Shaping a nanobody against a Streptomyces DUF1398 protein

The target is a DUF1398 domain-containing protein from Streptomyces, possibly a single domain of it. The site spans strands rich in aromatic and aliphatic side chains, helices with both polar and aromatic residues, and loops that include both ends of the chain.

Target sequence: MRQAGVTRCRMAVPANAFLYLTEHGDVVVQGEPLVTGFALAPQFDEAALIAALRADQAGETTFPEFVRGCWDAGIVWYDVDTAARTCTYYGAGGDSYTENYPTVTLP

Starting nanobody (VHH): QLQLVESGGGLVQAGGSLRLSCTASGSTKDGGWFRQGPGKEREFVAYISGALDSKYYADSVKGRFTISRDNAKNTLYLQMNSLKSEDTAVYYCAASTRHLVFLFDVWGKGTRVTVSS

In silico complex, binder last:
Amino acid sequence: MRQAGVTRCRMAVPANAFLYLTEHGDVVVQGEPLVTGFALAPQFDEAALIAALRADQAGETTFPEFVRGCWDAGIVWYDVDTAARTCTYYGAGGDSYTENYPTVTLP
Amino acid sequence: QLQLVESGGGLVQAGGSLRLSCTASGSTKDGGWFRQGPGKEREFVAYISGALDSKYYADSVKGRFTISRDNAKNTLYLQMNSLKSEDTAVYYCAASTRHLVFLFDVWGKGTRVTVSS
């Protein structure tokens, strides 16, 4: 899975920006910021986060709606680790939620 | 349970072109193409993010291959131009249901591309 040269990615939720850690150095891909200026993240809400994840996985949200859902659940960034096959969603106060993804058998 | 079906493979002369298609049974986010040549490990070819439509290519195919998608048809494409004999491989599409950046949940069964000299 790391064959594309990307080992980790951090998505900064209010900034709507991806930071890709690649074998050729770090790369930023900037979207339209969700929040500009100084704003406090909402309280971390794991149940709200899981609901947003499920809705997006079901195809019910666009990416901007998904980002809003994460922010409304108190998520300030999430990290994808391709080697560990995890995605961890972080709140501002140190709370987190991690999803693990099993190895997929190739055909 | 998401399923991916590739099509468009076949025999083509060097210098020619082919377009591969990968149709998903449901909504996907990130998409990618991989290939496995005879006696080789599966290798990355191309990636498109679901979030910002960012595209990445293996060095060996840059400038010759283009990944794209049509969300209305749940279809991922790989346009392959200026084909070389070393492009001969089984091509697999991959997709995720989340914005997981190169961390794919599901794989197609592959479509064979043979480039003759």

Nothing here is measured: every structure and outcome is a prediction. Numbering is sequential along each chain, without an antibody scheme. All mutations are in the binder, and each mutant is compared with the parent sequence, the best design so far.

Leu103 to Tyr, in CDR3, leaves the modelled interface about as good as before. Leucine lies against the target's Arg85 and Tyr101; tyrosine keeps Tyr101, trades Arg85 for Val104 and hydrogen-bonds to the Pro102 backbone. Binder Arg42 meanwhile loses its hydrogen bond to the backbone of target Pro107, so gains and losses may cancel. Leucine stays.

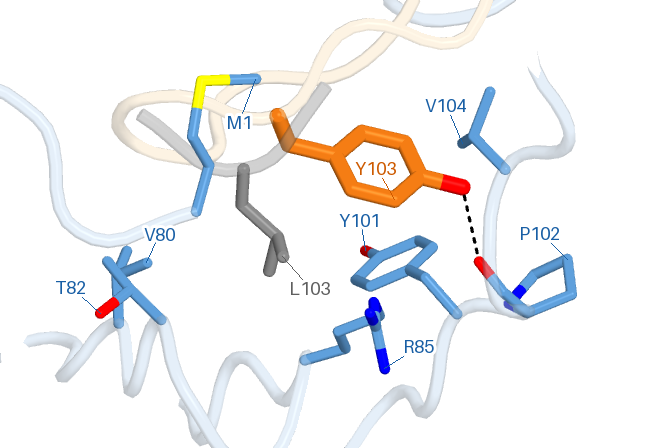
Leu103 to Tyr, with the old side chain gray, the new one orange and target residues, including Arg85, Tyr101 and Val104, blue. Dashes in these pictures mark polar contacts in a single prediction; the description keeps to bonds found in a majority of the models.

With Val101 to Leu and Leu103 to Val, the modelled interface deteriorates. In the parent sequence, Val101 sits on the target's Cys9, Phe18 and Tyr20, a largely nonpolar strand surface. The mutant cannot be placed reliably, but since the swap preserves composition, side-chain shape probably matters at one or both positions.

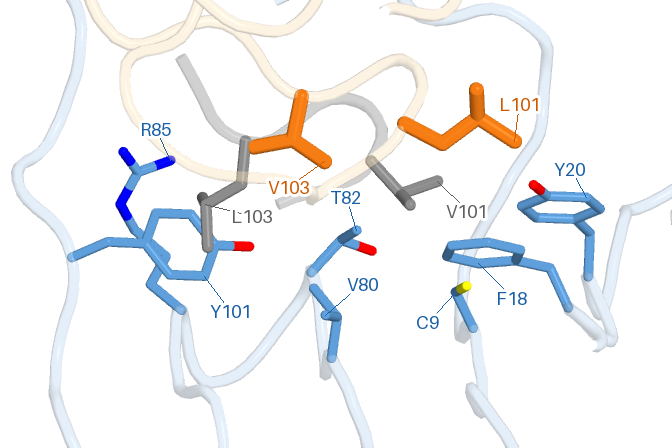
Val101 to Leu and Leu103 to Val, with target Cys9, Phe18, Tyr20, Arg85 and Tyr101.

Ala51 to Leu, in CDR2, together with Phe104 to Glu, in CDR3, is expected to reduce affinity. Ala51 rests on target Phe18 and Phe63, while Phe104 only grazes target Met1, Arg85 and Val104. No dependable binding mode emerges, and either added bulk or added charge could be responsible.

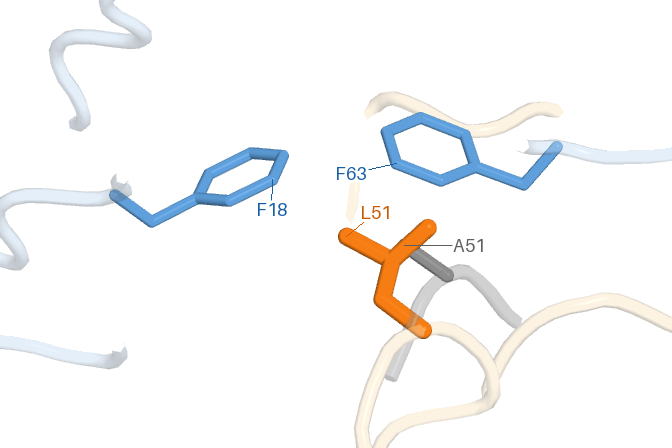
Ala51 to Leu, with target Phe18 and Phe63.

The modelled interface also deteriorates with Ala51 to Ile alone. The binder's placement is again uncertain, but a plausible reading is that target Phe18 and Phe63 accommodate a methyl group more easily than a branched side chain.

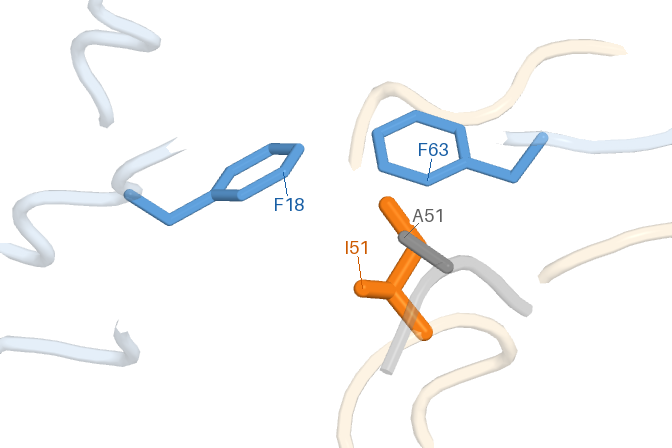
Ala51 to Ile, with target Phe18 and Phe63.

Phe104 to Val with Asp105 to Tyr is expected to reduce affinity sharply. Both original residues make only glancing contact, Asp105 with target Tyr101 and Val104, and the mutant has no convincing docked arrangement. The contacts do not explain so large a drop; perhaps CDR3 changes shape.

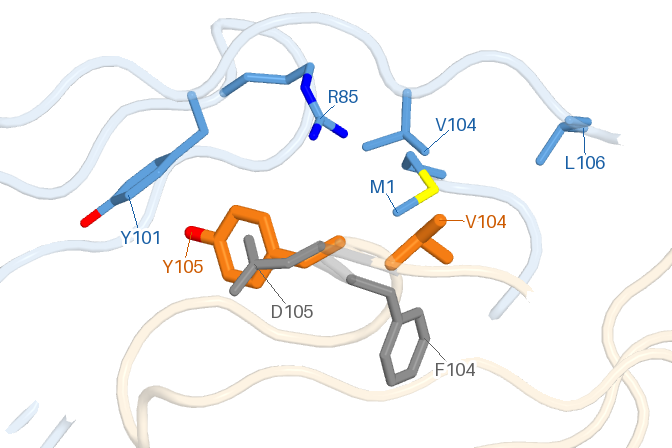
Phe104 to Val and Asp105 to Tyr, laid onto the parent sequence's pose, with target Met1, Arg85, Tyr101 and Val104.

Arg98 to His with His99 to Phe, both in CDR3, leaves predicted affinity essentially unchanged. Position 98 gives up its packing against target Gln57 and Tyr101 and its hydrogen bond to the latter. Phe99 keeps histidine's contacts with target Phe63 and Phe66, adding Asp56, Thr62 and a backbone hydrogen bond to Tyr78. One mutation may offset the other, and neither is kept.

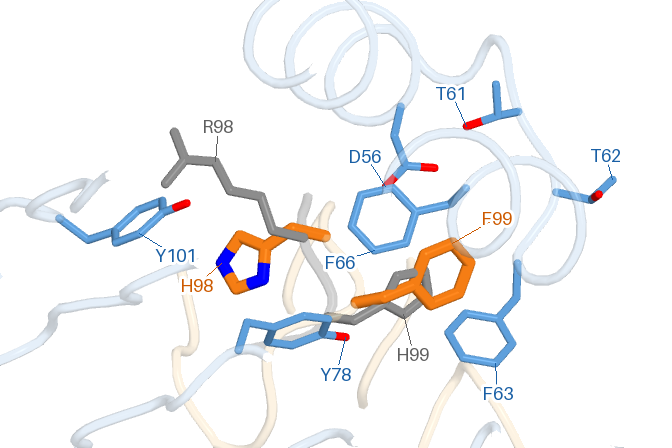
Arg98 to His and His99 to Phe, with target Asp56, Phe63, Phe66, Tyr78 and Tyr101.

Thr97 to Val makes no appreciable difference to the modelled interface. Threonine brushes target Gln57, and the similarly shaped valine brushes Asp56 and Gln57, suggesting that the hydroxyl contributes little. The parent sequence stands.

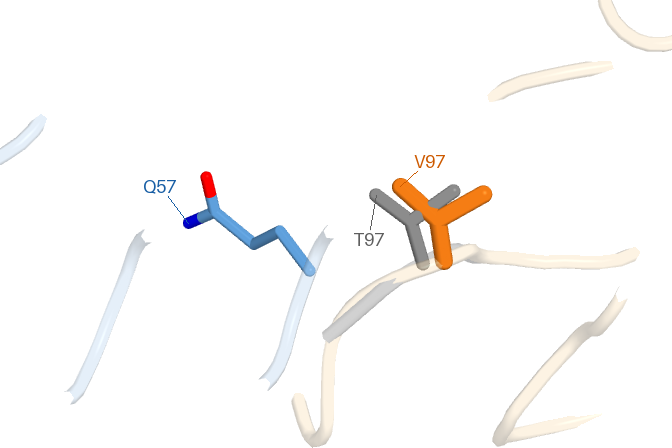
Thr97 to Val, with target Gln57.

With Ser54 to Phe and Leu100 to Val, the modelled interface improves. In CDR2, serine scarcely reaches target Val29, whereas phenylalanine packs against both Tyr20 and Val29. In CDR3, valine retains leucine's contact with target Tyr101 and adds Val80 and Cys87. Both plausibly cover more nonpolar strand surface, though their contributions cannot be separated. Both enter the parent sequence.

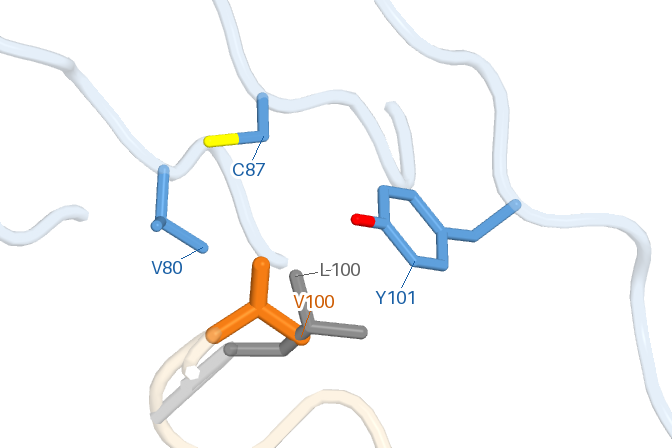
Leu100 to Val, with target Val80, Cys87 and Tyr101.

Combining Phe54 to Leu with Thr97 to Val is expected to reduce affinity. Leu54 still meets target Tyr20 and Val29, and Val97 remains peripheral, but binder Leu52 loses contact with target Gly31. Because Thr97 to Val is neutral in the earlier background, the missing aromatic ring is the likelier cause.

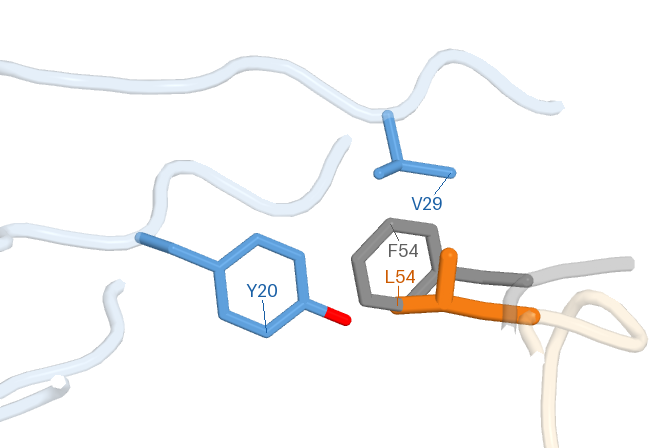
Phe54 to Leu, with target Tyr20 and Val29.

When His99 to Asn accompanies Val101 to Leu, the modelled interface deteriorates. Asn99 preserves the hydrogen bond that histidine now makes to target Asp56 and the packing against Phe63 and Phe66, but loses the backbone hydrogen bond to Tyr78. Leu101 keeps valine's partners, while binder Lys29, in CDR1, stops packing against target Asp56. The loops may be seated less well, through either mutation.

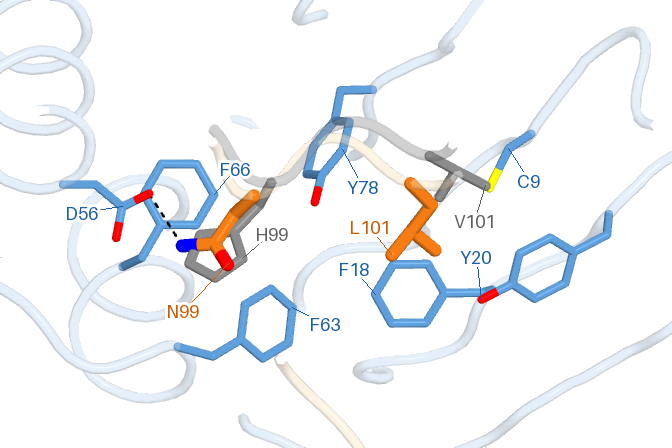
His99 to Asn and Val101 to Leu, with target Phe18, Tyr20, Asp56, Phe63 and Tyr78.

Asp105 to Met is expected to enhance affinity. Where aspartate only skims target Tyr101 and Val104, methionine lies against Tyr101. Binder Thr97 also gains contact with target Gln57, and binder Arg98 with target Leu53. A flexible, nonpolar side chain probably suits the aromatic ring better than a carboxylate does. Met105 joins the parent sequence.

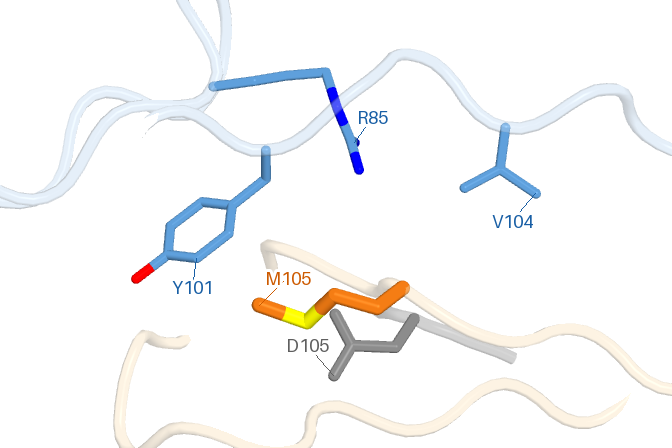
Asp105 to Met, with target Arg85, Tyr101 and Val104.

On changing Arg98 to Asn, the modelled interface deteriorates. Arginine now packs against target Leu53 and Tyr101, hydrogen-bonds to Gln57 and forms a salt bridge with Glu99. Asparagine merely rests on Gln57, and binder Lys29 loses its packing and backbone hydrogen bond with target Asp56. Reach and positive charge both seem useful in this background.

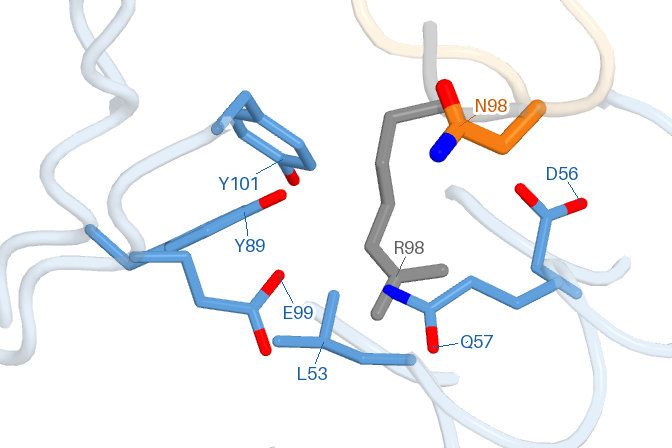
Arg98 to Asn, with target Leu53, Gln57, Glu99 and Tyr101.

Ala51 to Trp is expected to reduce affinity. The indole keeps target Phe18 and Phe63 and adds Asn16, and binder Tyr47 gains a hydrogen bond to target Tyr20. However, binder Lys29 loses its hold on target Asp56, salt bridge included. The large ring may shift the binder, gaining contacts at the expense of more valuable ones.

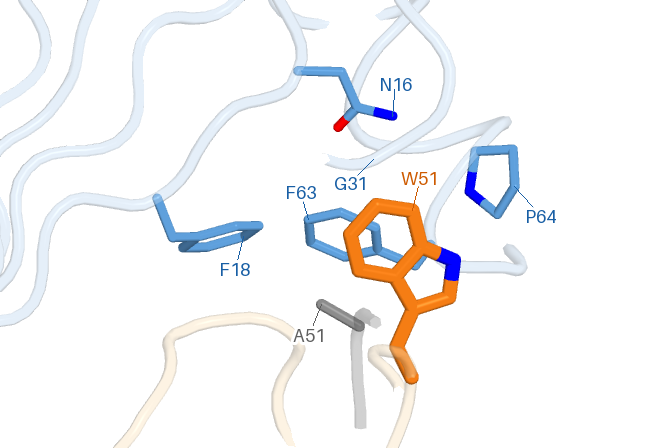
Ala51 to Trp, with target Asn16, Phe18 and Phe63.

With Arg98 to Ser, the modelled interface deteriorates. Like asparagine, serine packs only against target Gln57, forfeiting Leu53, Tyr101 and the Glu99 salt bridge, and binder Lys29 again loosens from target Asp56. The shared pattern suggests that short, neutral side chains cannot span this part of the site.

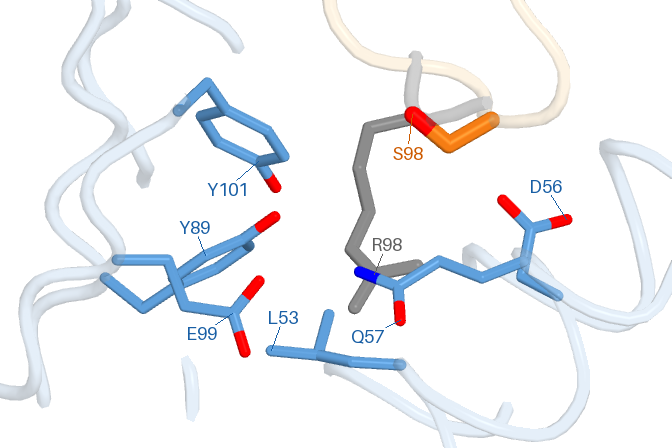
Arg98 to Ser, with target Leu53, Gln57, Glu99 and Tyr101.

Leu103 to Asn is expected to reduce affinity. Leucine contacts target Val80, Arg85 and Tyr101; asparagine keeps only Arg85, adding Thr82 and a hydrogen bond to the Asp81 backbone. Binder Val100 also loses target Val80, and binder His99 its bond to target Tyr78. Given the earlier tolerance of tyrosine, this position appears to need substantial nonpolar surface.

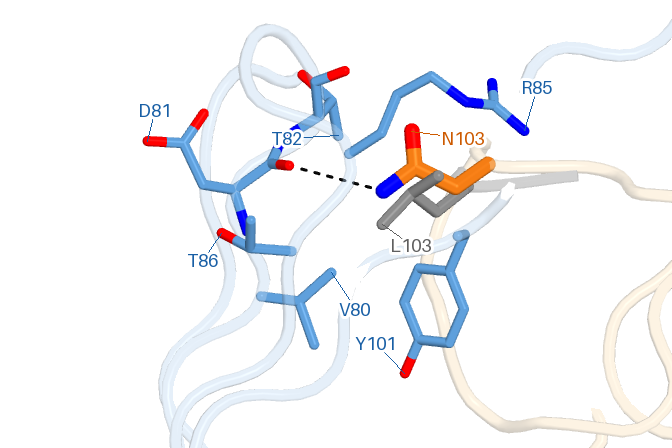
Leu103 to Asn, with target Val80, Asp81, Thr82, Arg85 and Tyr101.

With Ala51 to Trp and Phe104 to Gln together, the modelled interface deteriorates severely. In the parent sequence, Ala51 meets target Phe18 and Phe63, and the Phe104 backbone hydrogen-bonds to target Arg85. The mutant yields no trustworthy complex. It fares worse than Ala51 to Trp alone, so the Phe104 ring may help support CDR3.

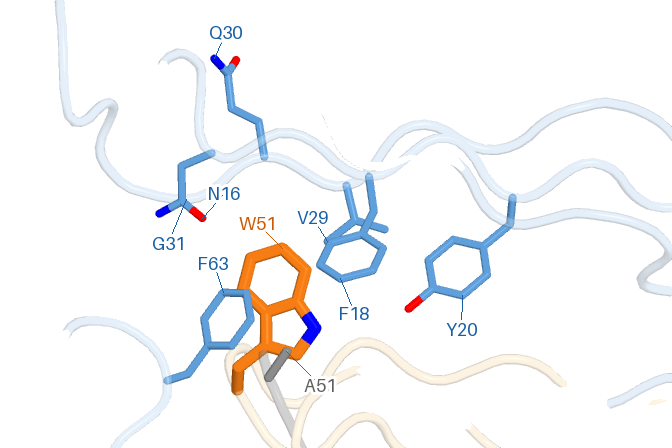
Ala51 to Trp, with target Asn16, Phe18, Tyr20, Val29 and Phe63.

The best design overall carries Ser54 to Phe, Leu100 to Val and Asp105 to Met. Its modelled interface improves greatly on the starting one and is predicted with moderate confidence.

Final sequence: QLQLVESGGGLVQAGGSLRLSCTASGSTKDGGWFRQGPGKEREFVAYISGALDFKYYADSVKGRFTISRDNAKNTLYLQMNSLKSEDTAVYYCAASTRHVVFLFMVWGKGTRVTVSS

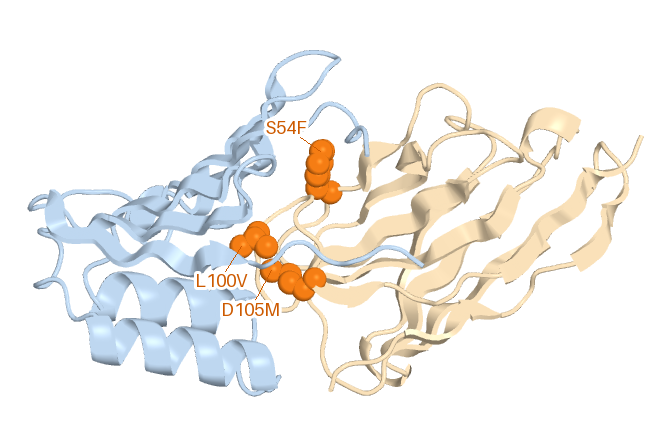
The final complex, target pale blue and binder pale orange, with side chains that differ from the start as orange spheres.

The predictions favor a binder that covers the target's strands with hydrophobic side chains: Leu52, an aromatic ring at 54, valines at 100 and 101, and leucine at 103, with methionine at 105 against target Tyr101. Support for Phe54 and the valines comes only from paired mutations. On the helical side, they favor binder Lys29 and His99 engaging target Asp56, and a long, positive Arg98 reaching across to target Glu99. Binder Arg42, Phe44, Tyr92, Phe102 and Trp107 hold the target's chain ends, though no mutant tests them.

The predictions argue against enlarging binder Ala51, putting short polar residues at 98 or 103, and, more tentatively, replacing Phe104. A new contact or hydrogen bond appears to be worth little if it costs the interactions already in place.